The target is a DUF2564 family protein from Bacillaceae, possibly just one domain of it, and the binder is a 94-residue minibinder.

Target sequence: MTRPSEERYGYNELKQVEMAIKSAEHMVGQATRSMDEGQLQAATQALEDAKKQYYDAFSHQTGVDQAFFEFSSELIDKLSHQLDEARD

Starting binder sequence: HMKKLMNRYFELMEGAFINTPPLSEEILLNEMDKLDLVVELFIRLIKWIPSKKERRELIERNIDLLERIKEKYKDVPEAQRMGDEMIEKLKAEL

Co-folded model of the target and the binder:
């Protein structure tokens, strides 16, 4: 019998992705309220970092993992649209 | 649309916890730790849904799912605590 942590993506890895998304949410919210170019650039970088962590984690999927990634992807998409609207 | 995303979530959770052979306690608790993160994302996502009725219906559906997981694993005290904690987070959004 293999250990659960060896067969399944662990809590700590998903927590890191969730924290990166939460940070990006905060920064996008601040940047879109201020419309400051420096803040918009920082929010863009935070969102790119969250995307990178998302893709790095993607290869380990149970049904719970799959729901996590699908919800994370949707939230990232919403933040991307907020930034796009701010730059227009 | 958010409806398709949410229906997929419920299908995935039924497969992961309900429509599967019983999980060992170690595997169950690890998957429930991850489910807690997914419930937090669920709460953030429903705030994008303008309809209060739709949000309430989705929250209640998620609570029902968690109650069904708790019933299946009623012999695992830590799973009861984790399920209750997630249910309380969801109820706070009603």
């Amino acid at each position: 019998m293999t250990r659960p942590s060896e067969e399944r993506y662990g809590y700590n890895e998903l927590k890191q992705v969730e924290m990166a998304i939460k940070s990006a949410e905060h920064m996008v919210g601040q940047a879109t309220r201020s419309m400051d170019e420096g803040q918009l650039q920082a929010a863009t970088q935070a969102l790119e970092d969250a995307k990178k962590q998302y893709y790095d984690a993607f290869s380990h999927q149970t049904g719970v993992d799959q729901a996590f990634f699908e919800f994370s992807s949707e939230l990232i998409d919403k933040l991307s649209h907020q930034l796009d609207e701010a730059r227009d | 649309h958010m409806k398709k995303l949410m229906n997929r979530y419920f299908e995935l959770m039924e497969g992961a916890f309900i429509n599967t052979p019983p999980l060992s306690e170690e595997i169950l608790l690890n998957e429930m730790d991850k489910l807690d993160l997914v419930v937090e994302l669920f709460i953030r996502l429903i705030k994008w849904i303008p309809s209060k009725k739709e949000r309430r219906e989705l929250i209640e559906r998620n609570i029902d799912l968690l109650e069904r997981i708790k019933e299946k694993y009623k012999d695992v005290p830590e799973a009861q605590r984790m399920g209750d904690e997630m249910i309380e987070k969801l109820k706070a959004e009603l």

The site is a largely helical surface where the target's L14, A67, F68 and F71 form a hydrophobic patch, bordered by charged residues and a loop containing T62, G63, V64 and D65. The binder lays its first two helices against it. Every structure and binding outcome here is a computed prediction, with no experimental measurement behind it. Each mutant is made from, and compared with, the best design so far, called the working design.

Does L35P gain or lose affinity for the target? It is predicted to lose affinity. The binder's L35, in helix 2, only grazes the target's V64, yet the mutant has no reliable pose. Proline lacks a backbone amide hydrogen, so it probably distorts a helix that carries much of the interface.

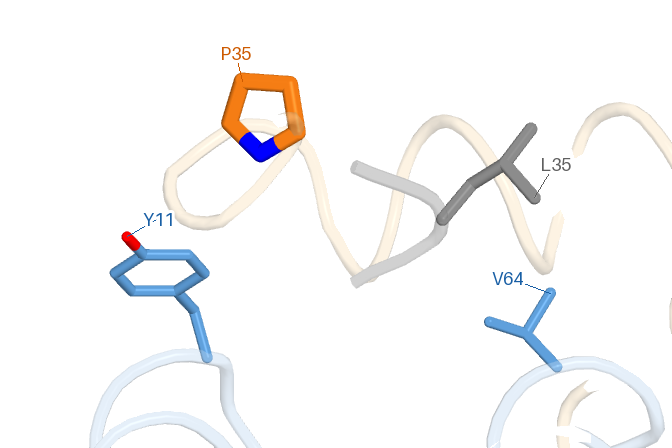
L35P, laid onto the earlier design's pose near target Y11 and V64, with the old side chain gray, the new one orange and target residues blue. These views use one predicted model apiece and draw its polar contacts as dashes; the text goes by what most predictions agree on, which may be fewer bonds.

How would E31W/L45W change the interaction? The prediction is that it would weaken it. In helix 2, E31 hydrogen-bonds to the target's T62, while L45 rests against the target's F71, E74, L75 and K78. The mutant cannot be placed with confidence. A lost hydrogen bond, crowding by tryptophan, or both could be responsible.

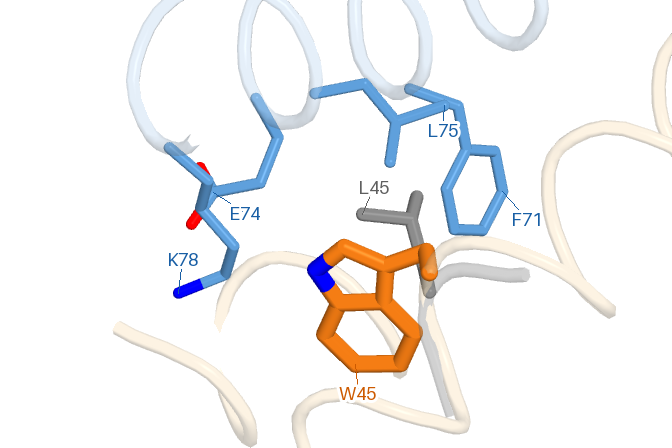
L45W beside target F71, E74, L75 and K78.

Should V38I/L45V bind worse than the working design? No, it is expected to bind about the same. In helix 2, I38 touches the same target residues as valine: A67, F68 and F71. The shorter V45 keeps the target's F71 and L75 but lets go of E74 and K78, and the binder's E31 loses its hydrogen bond to T62. Preserving the hydrophobic contacts may be enough here.

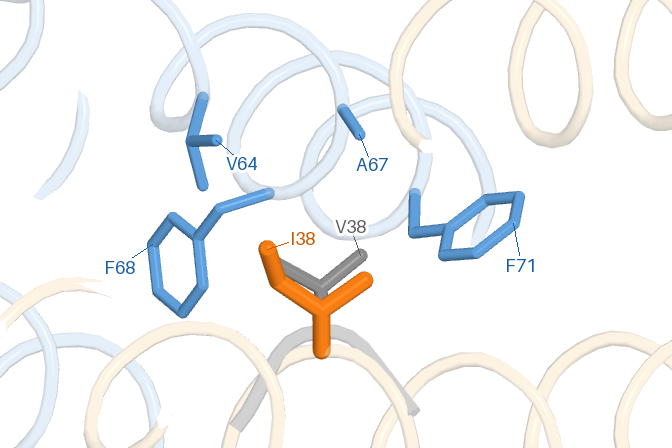
V38I with target V64, A67, F68 and F71.

What would you expect from L45Y? Weaker binding is the likely result. Replacing the leucine that lies against the target's F71 and L75 leaves no dependable pose. Together with the tryptophan mutant, this suggests that a large aromatic ring fits poorly at binder position 45.

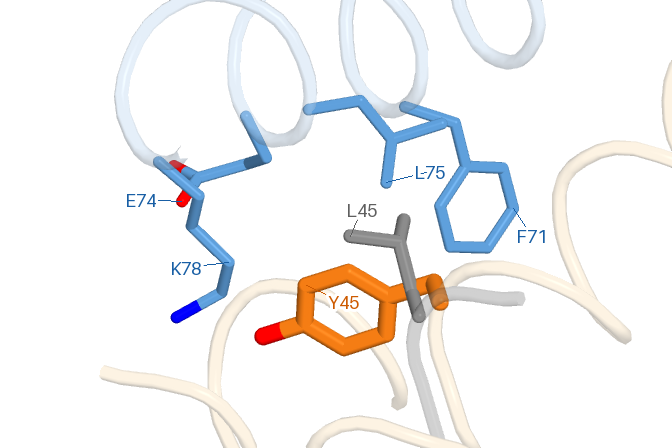
L45Y next to target F71, E74, L75 and K78.

Should L45I go into affinity maturation? It is optional, as predicted binding seems unaffected. Isoleucine holds on to the target's F71, E74 and L75 and gives up K78. The position appears to accept different aliphatic shapes, and the starting design remains the working design.

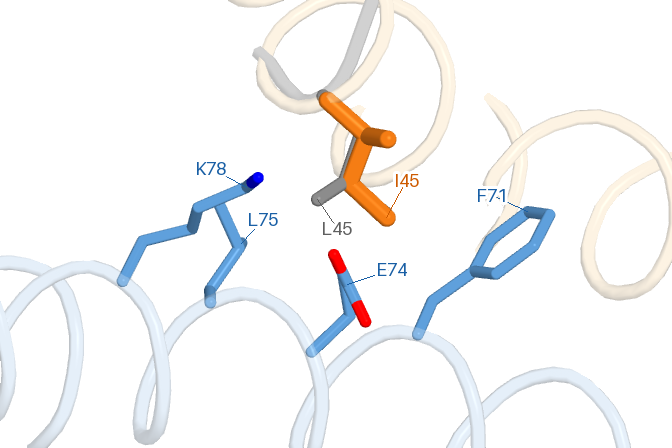
L45I among target F71, E74, L75 and K78.

If we make R8K/E40D, do we lose affinity? No, predicted affinity is kept. In helix 1, K8 preserves the arginine's salt bridge to the target's E70 but drops its hydrogen bond to Q66. In helix 2, D40 sits near the target's like-charged E18, just as the glutamate does. Both substitutions conserve charge, which plausibly explains why so little changes.

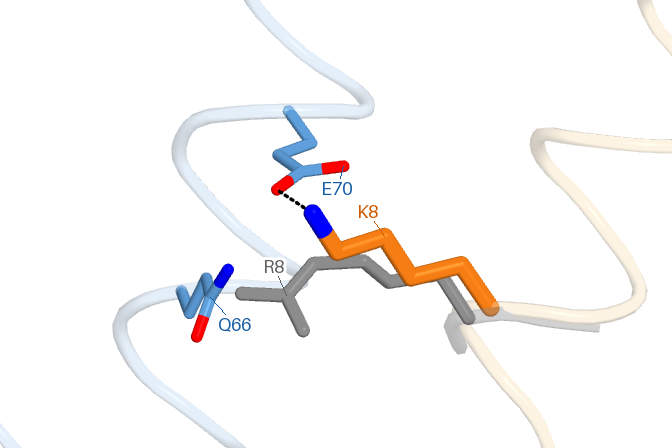
R8K with target Q66 and E70.

Does L37R/F42H gain or lose affinity? Neither, according to the prediction. The binder's L37, in helix 2, lies against the target's Y11, L14, K15 and F68. Arginine keeps Y11 and F68 and trades the others for a salt bridge to E18, while H42 touches the target's F71 as phenylalanine does. The new ion pair may offset the lost packing.

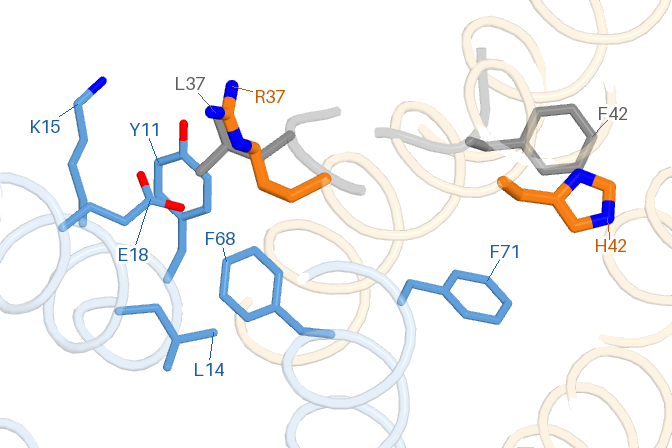
L37R and F42H with target Y11, L14, K15, E18, F68 and F71.

How would L37W/V38L change the interaction? It is predicted to strengthen it greatly. W37 leaves the leucine's partners for the target's V17, E18, I21, Y54 and F58. L38 keeps the valine's contacts with A67, F68 and F71 and extends to V64, and the binder's K34 also picks up the target's Y54 and F58. Larger side chains probably bury more hydrophobic surface, though neither substitution is tested alone. This mutant becomes the working design.

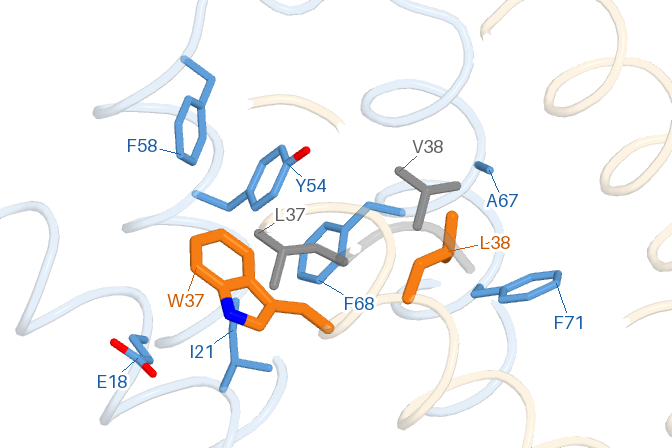
L37W and V38L with target E18, I21, Y54, F58, A67, F68 and F71.

Should L41F bind worse than the working design? No, it is expected to bind better. In helix 2, L41 touches the target's F68, F71 and S72. Phenylalanine keeps these and adds I21, E25, L47 and L75, so the ring seems to fill space that leucine leaves open. The binder's D33 also gains salt bridges to the target's R3 and R8. L41F is carried forward.

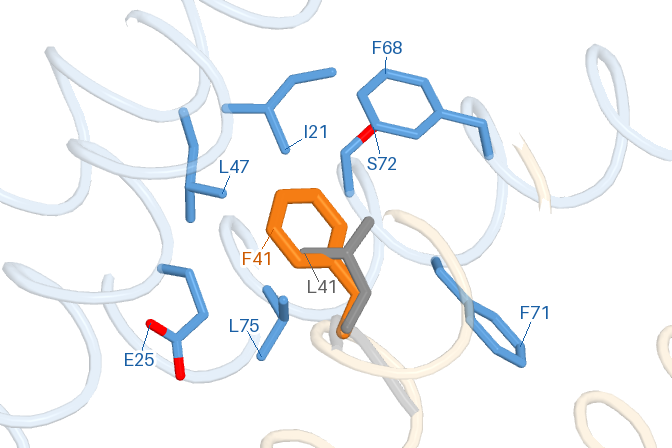
L41F with target I21, E25, L47, F68, F71, S72 and L75.

What would you expect from L12S/D33E? Expect much weaker binding in the model. L12, in helix 1, lies against the target's G63, Q66 and A67. D33, in helix 2, pairs with the target's R3 and R8 and hydrogen-bonds to S5. No convincing pose emerges for the mutant. Serine removes hydrophobic surface and glutamate moves the charge farther out, but this pair cannot tell us which matters.

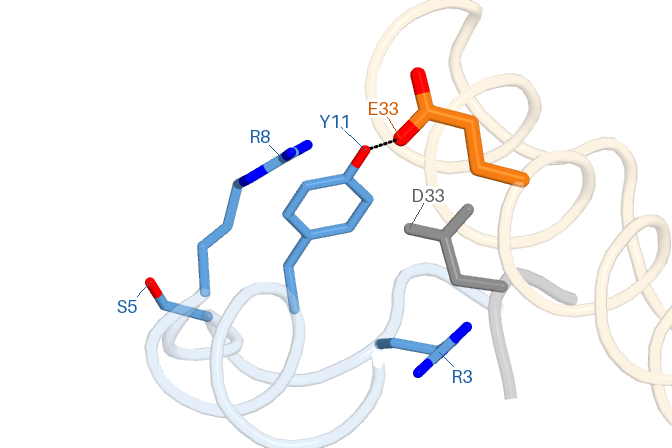
D33E near target R3, S5, R8 and Y11.

Should L5Y/L12S go into affinity maturation? Yes, it seems to boost predicted binding substantially, and it becomes the working design. At position 5 in helix 1, leucine touches the target's E70, F71 and E74, whereas tyrosine lies on A67 and F71. S12 gives up the leucine's packing, touches the target's V64 and hydrogen-bonds to the backbone of A67.

The pose shifts too: the binder's K4 forms a salt bridge with the target's E74, and its A16 meets G63. A small residue at position 12 may let the helix settle against the loop, although the credit belongs to the pair. Since L12S appears in both this mutant and the previous one, suspicion there falls on D33E, without proving it harmful alone.

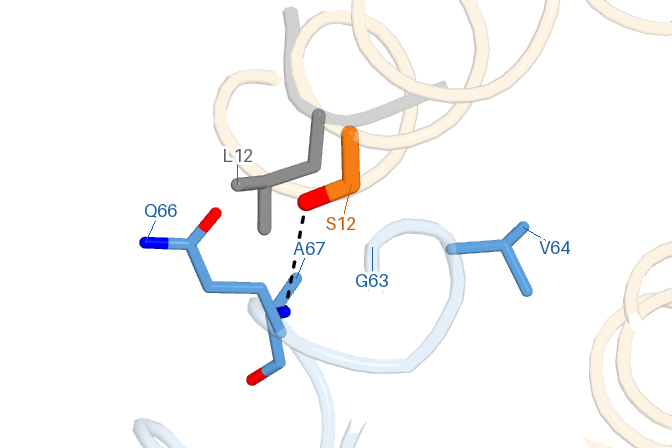
L12S, with the old binder laid onto the new pose, near target G63, V64, Q66 and A67.

If we make L38E/R44F, do we lose affinity? Yes, predicted affinity falls sharply. In the shifted pose, L38 nestles among the target's L14, V64, D65 and F68, and R44, farther along helix 2, forms a salt bridge with the target's E18. The mutant has no trustworthy pose. It likely suffers from placing an acid in a hydrophobic spot beside D65, from losing the salt bridge, or from both.

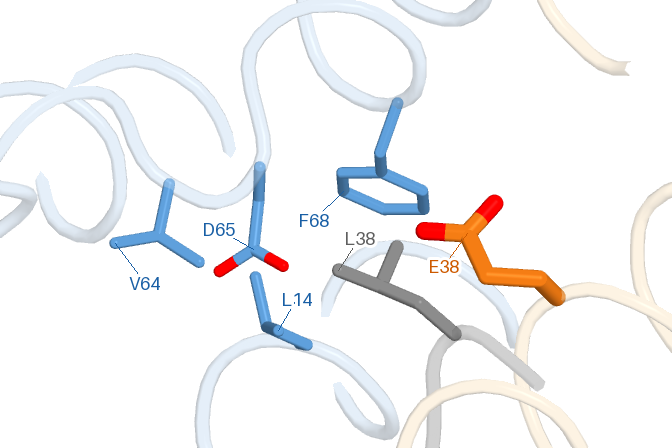
L38E with target L14, V64, D65 and F68.

Does E31K/L35I gain or lose affinity? It is predicted to lose a great deal. The binder's E31 hydrogen-bonds to the target's T62 and the backbone of V64, while K31 manages only a bond to the backbone of T62. I35 loses the leucine's contact with V64, and the binder's S12 no longer bonds to the target's A67. The pair seems to loosen the grip on the loop.

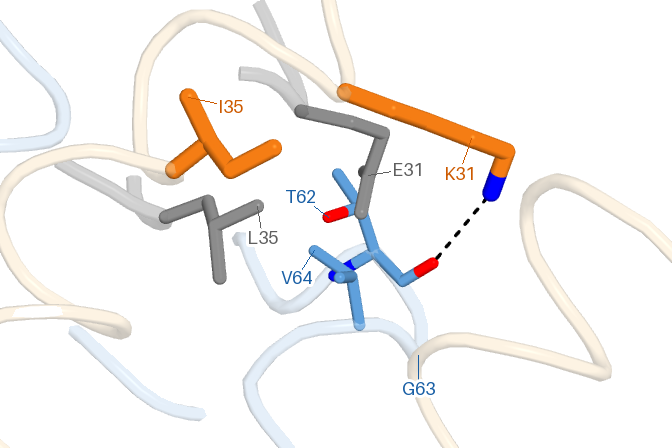
E31K and L35I near target T62, G63 and V64.

How would D33L/L35H change the interaction? It would weaken it severely, by prediction. The binder's D33 now forms a salt bridge with the target's R8 and hydrogen-bonds to the backbone of G10 and Y11, none of which a leucine side chain can do. Histidine also puts a polar ring where L35 meets the target's V64. The pose becomes uncertain, and either change could contribute.

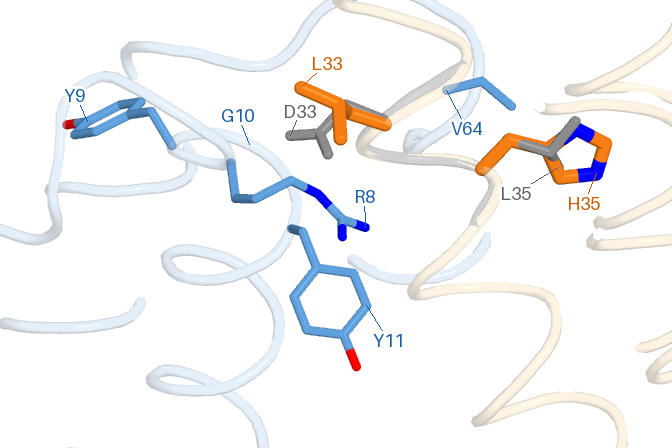
D33L and L35H, laid onto the earlier design's pose, near target R8, Y9, G10, Y11 and V64.

Should F17M/K34E bind worse than the working design? Yes, it is expected to bind far worse. M17, in helix 1, keeps the phenylalanine's contact with the target's V64. K34, in helix 2, forms a salt bridge with the target's D65, hydrogen-bonds to T62 and the backbone of H60, and lies along G10, L14 and V64. Glutamate merely touches T62 and brings a like charge near D65. The charge reversal is the likelier cause, though it is not isolated.

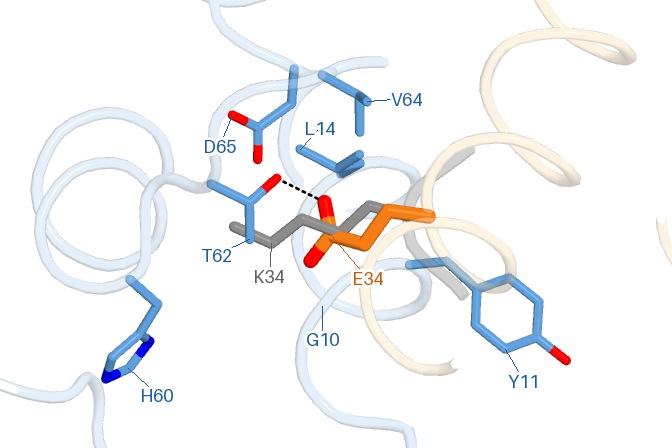
K34E with target G10, Y11, L14, H60, T62, V64 and D65.

What would you expect from S12T? The model points to much weaker binding. The binder's S12 sits against the target's V64 and bonds to the backbone of A67. Threonine keeps the hydroxyl, yet gives no credible pose. Its extra methyl may crowd this close approach, and since leucine is accommodated in the earlier pose, any such size limit probably belongs to the shifted one.

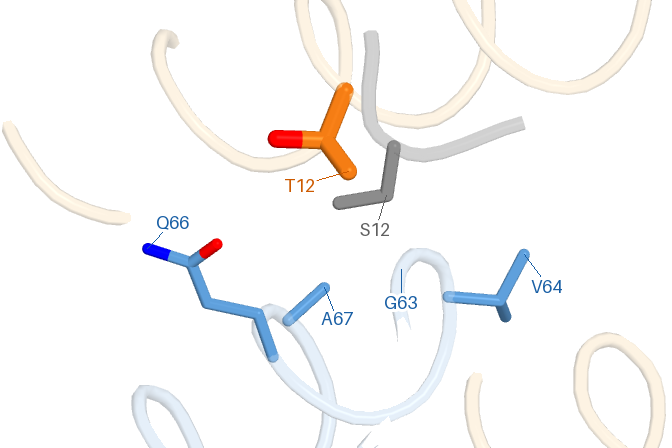
S12T near target G63, V64, Q66 and A67.

Should E31V/L35Y go into affinity maturation? No, it seems to undermine predicted binding badly. V31 touches the target's V64 but cannot make the glutamate's hydrogen bonds, and Y35 loses the leucine's hold on V64. As with E31K/L35I, the binder's S12 and A16 lose contacts with the target's A67 and G63, which suggests that disturbing this part of helix 2 also unseats helix 1.

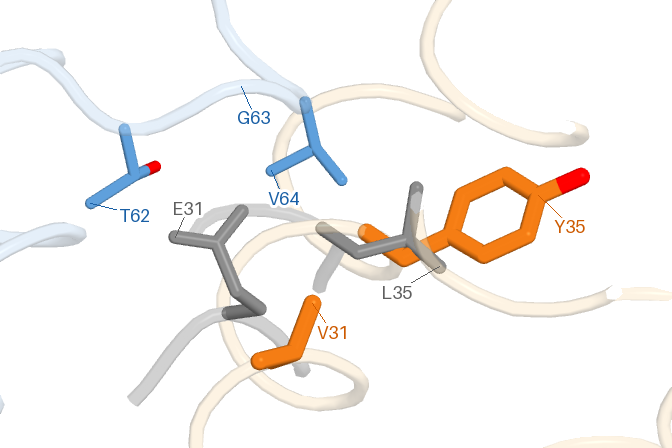
E31V and L35Y near target T62, G63 and V64.

The best design overall is therefore L5Y/L12S/L37W/V38L/L41F, which has a confidently modelled interface and is predicted to bind far better than the starting design.

Final binder sequence: HMKKYMNRYFESMEGAFINTPPLSEEILLNEMDKLDWLVEFFIRLIKWIPSKKERRELIERNIDLLERIKEKYKDVPEAQRMGDEMIEKLKAEL

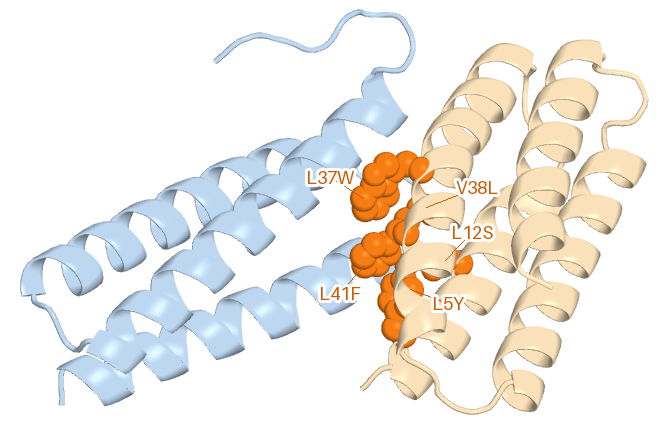
The whole final complex, with the target pale blue, the binder pale orange and the side chains that differ from the start as orange spheres.

For this target, the predictions favor large hydrophobic side chains in the middle of binder helix 2. In the final pose, W37 lies on the target's Y11, L14, K15, E18 and F68, L38 on L14, V64, D65 and F68, and F41 on E18, F68 and F71. In helix 1, they favor tyrosine at position 5, against the target's A67 and F71, paired with a small serine at position 12.

Around this core, the predictions favor keeping the binder's polar anchors: E31 for the target's T62 and V64 backbone, D33 for its R8 and nearby backbone, K34 for D65, and R44 for E18. Leucine at position 35 maintains contact with the target's V64. The evidence for these positions comes mostly from paired substitutions, so their individual weights are uncertain.

The clearest things to avoid in the binder are proline at 35, tyrosine at 45 in the starting pose, where aliphatic residues are tolerated, and threonine at 12 in the final pose. Paired substitutions also argue against acids at 34 or 38 and against replacing E31 or D33.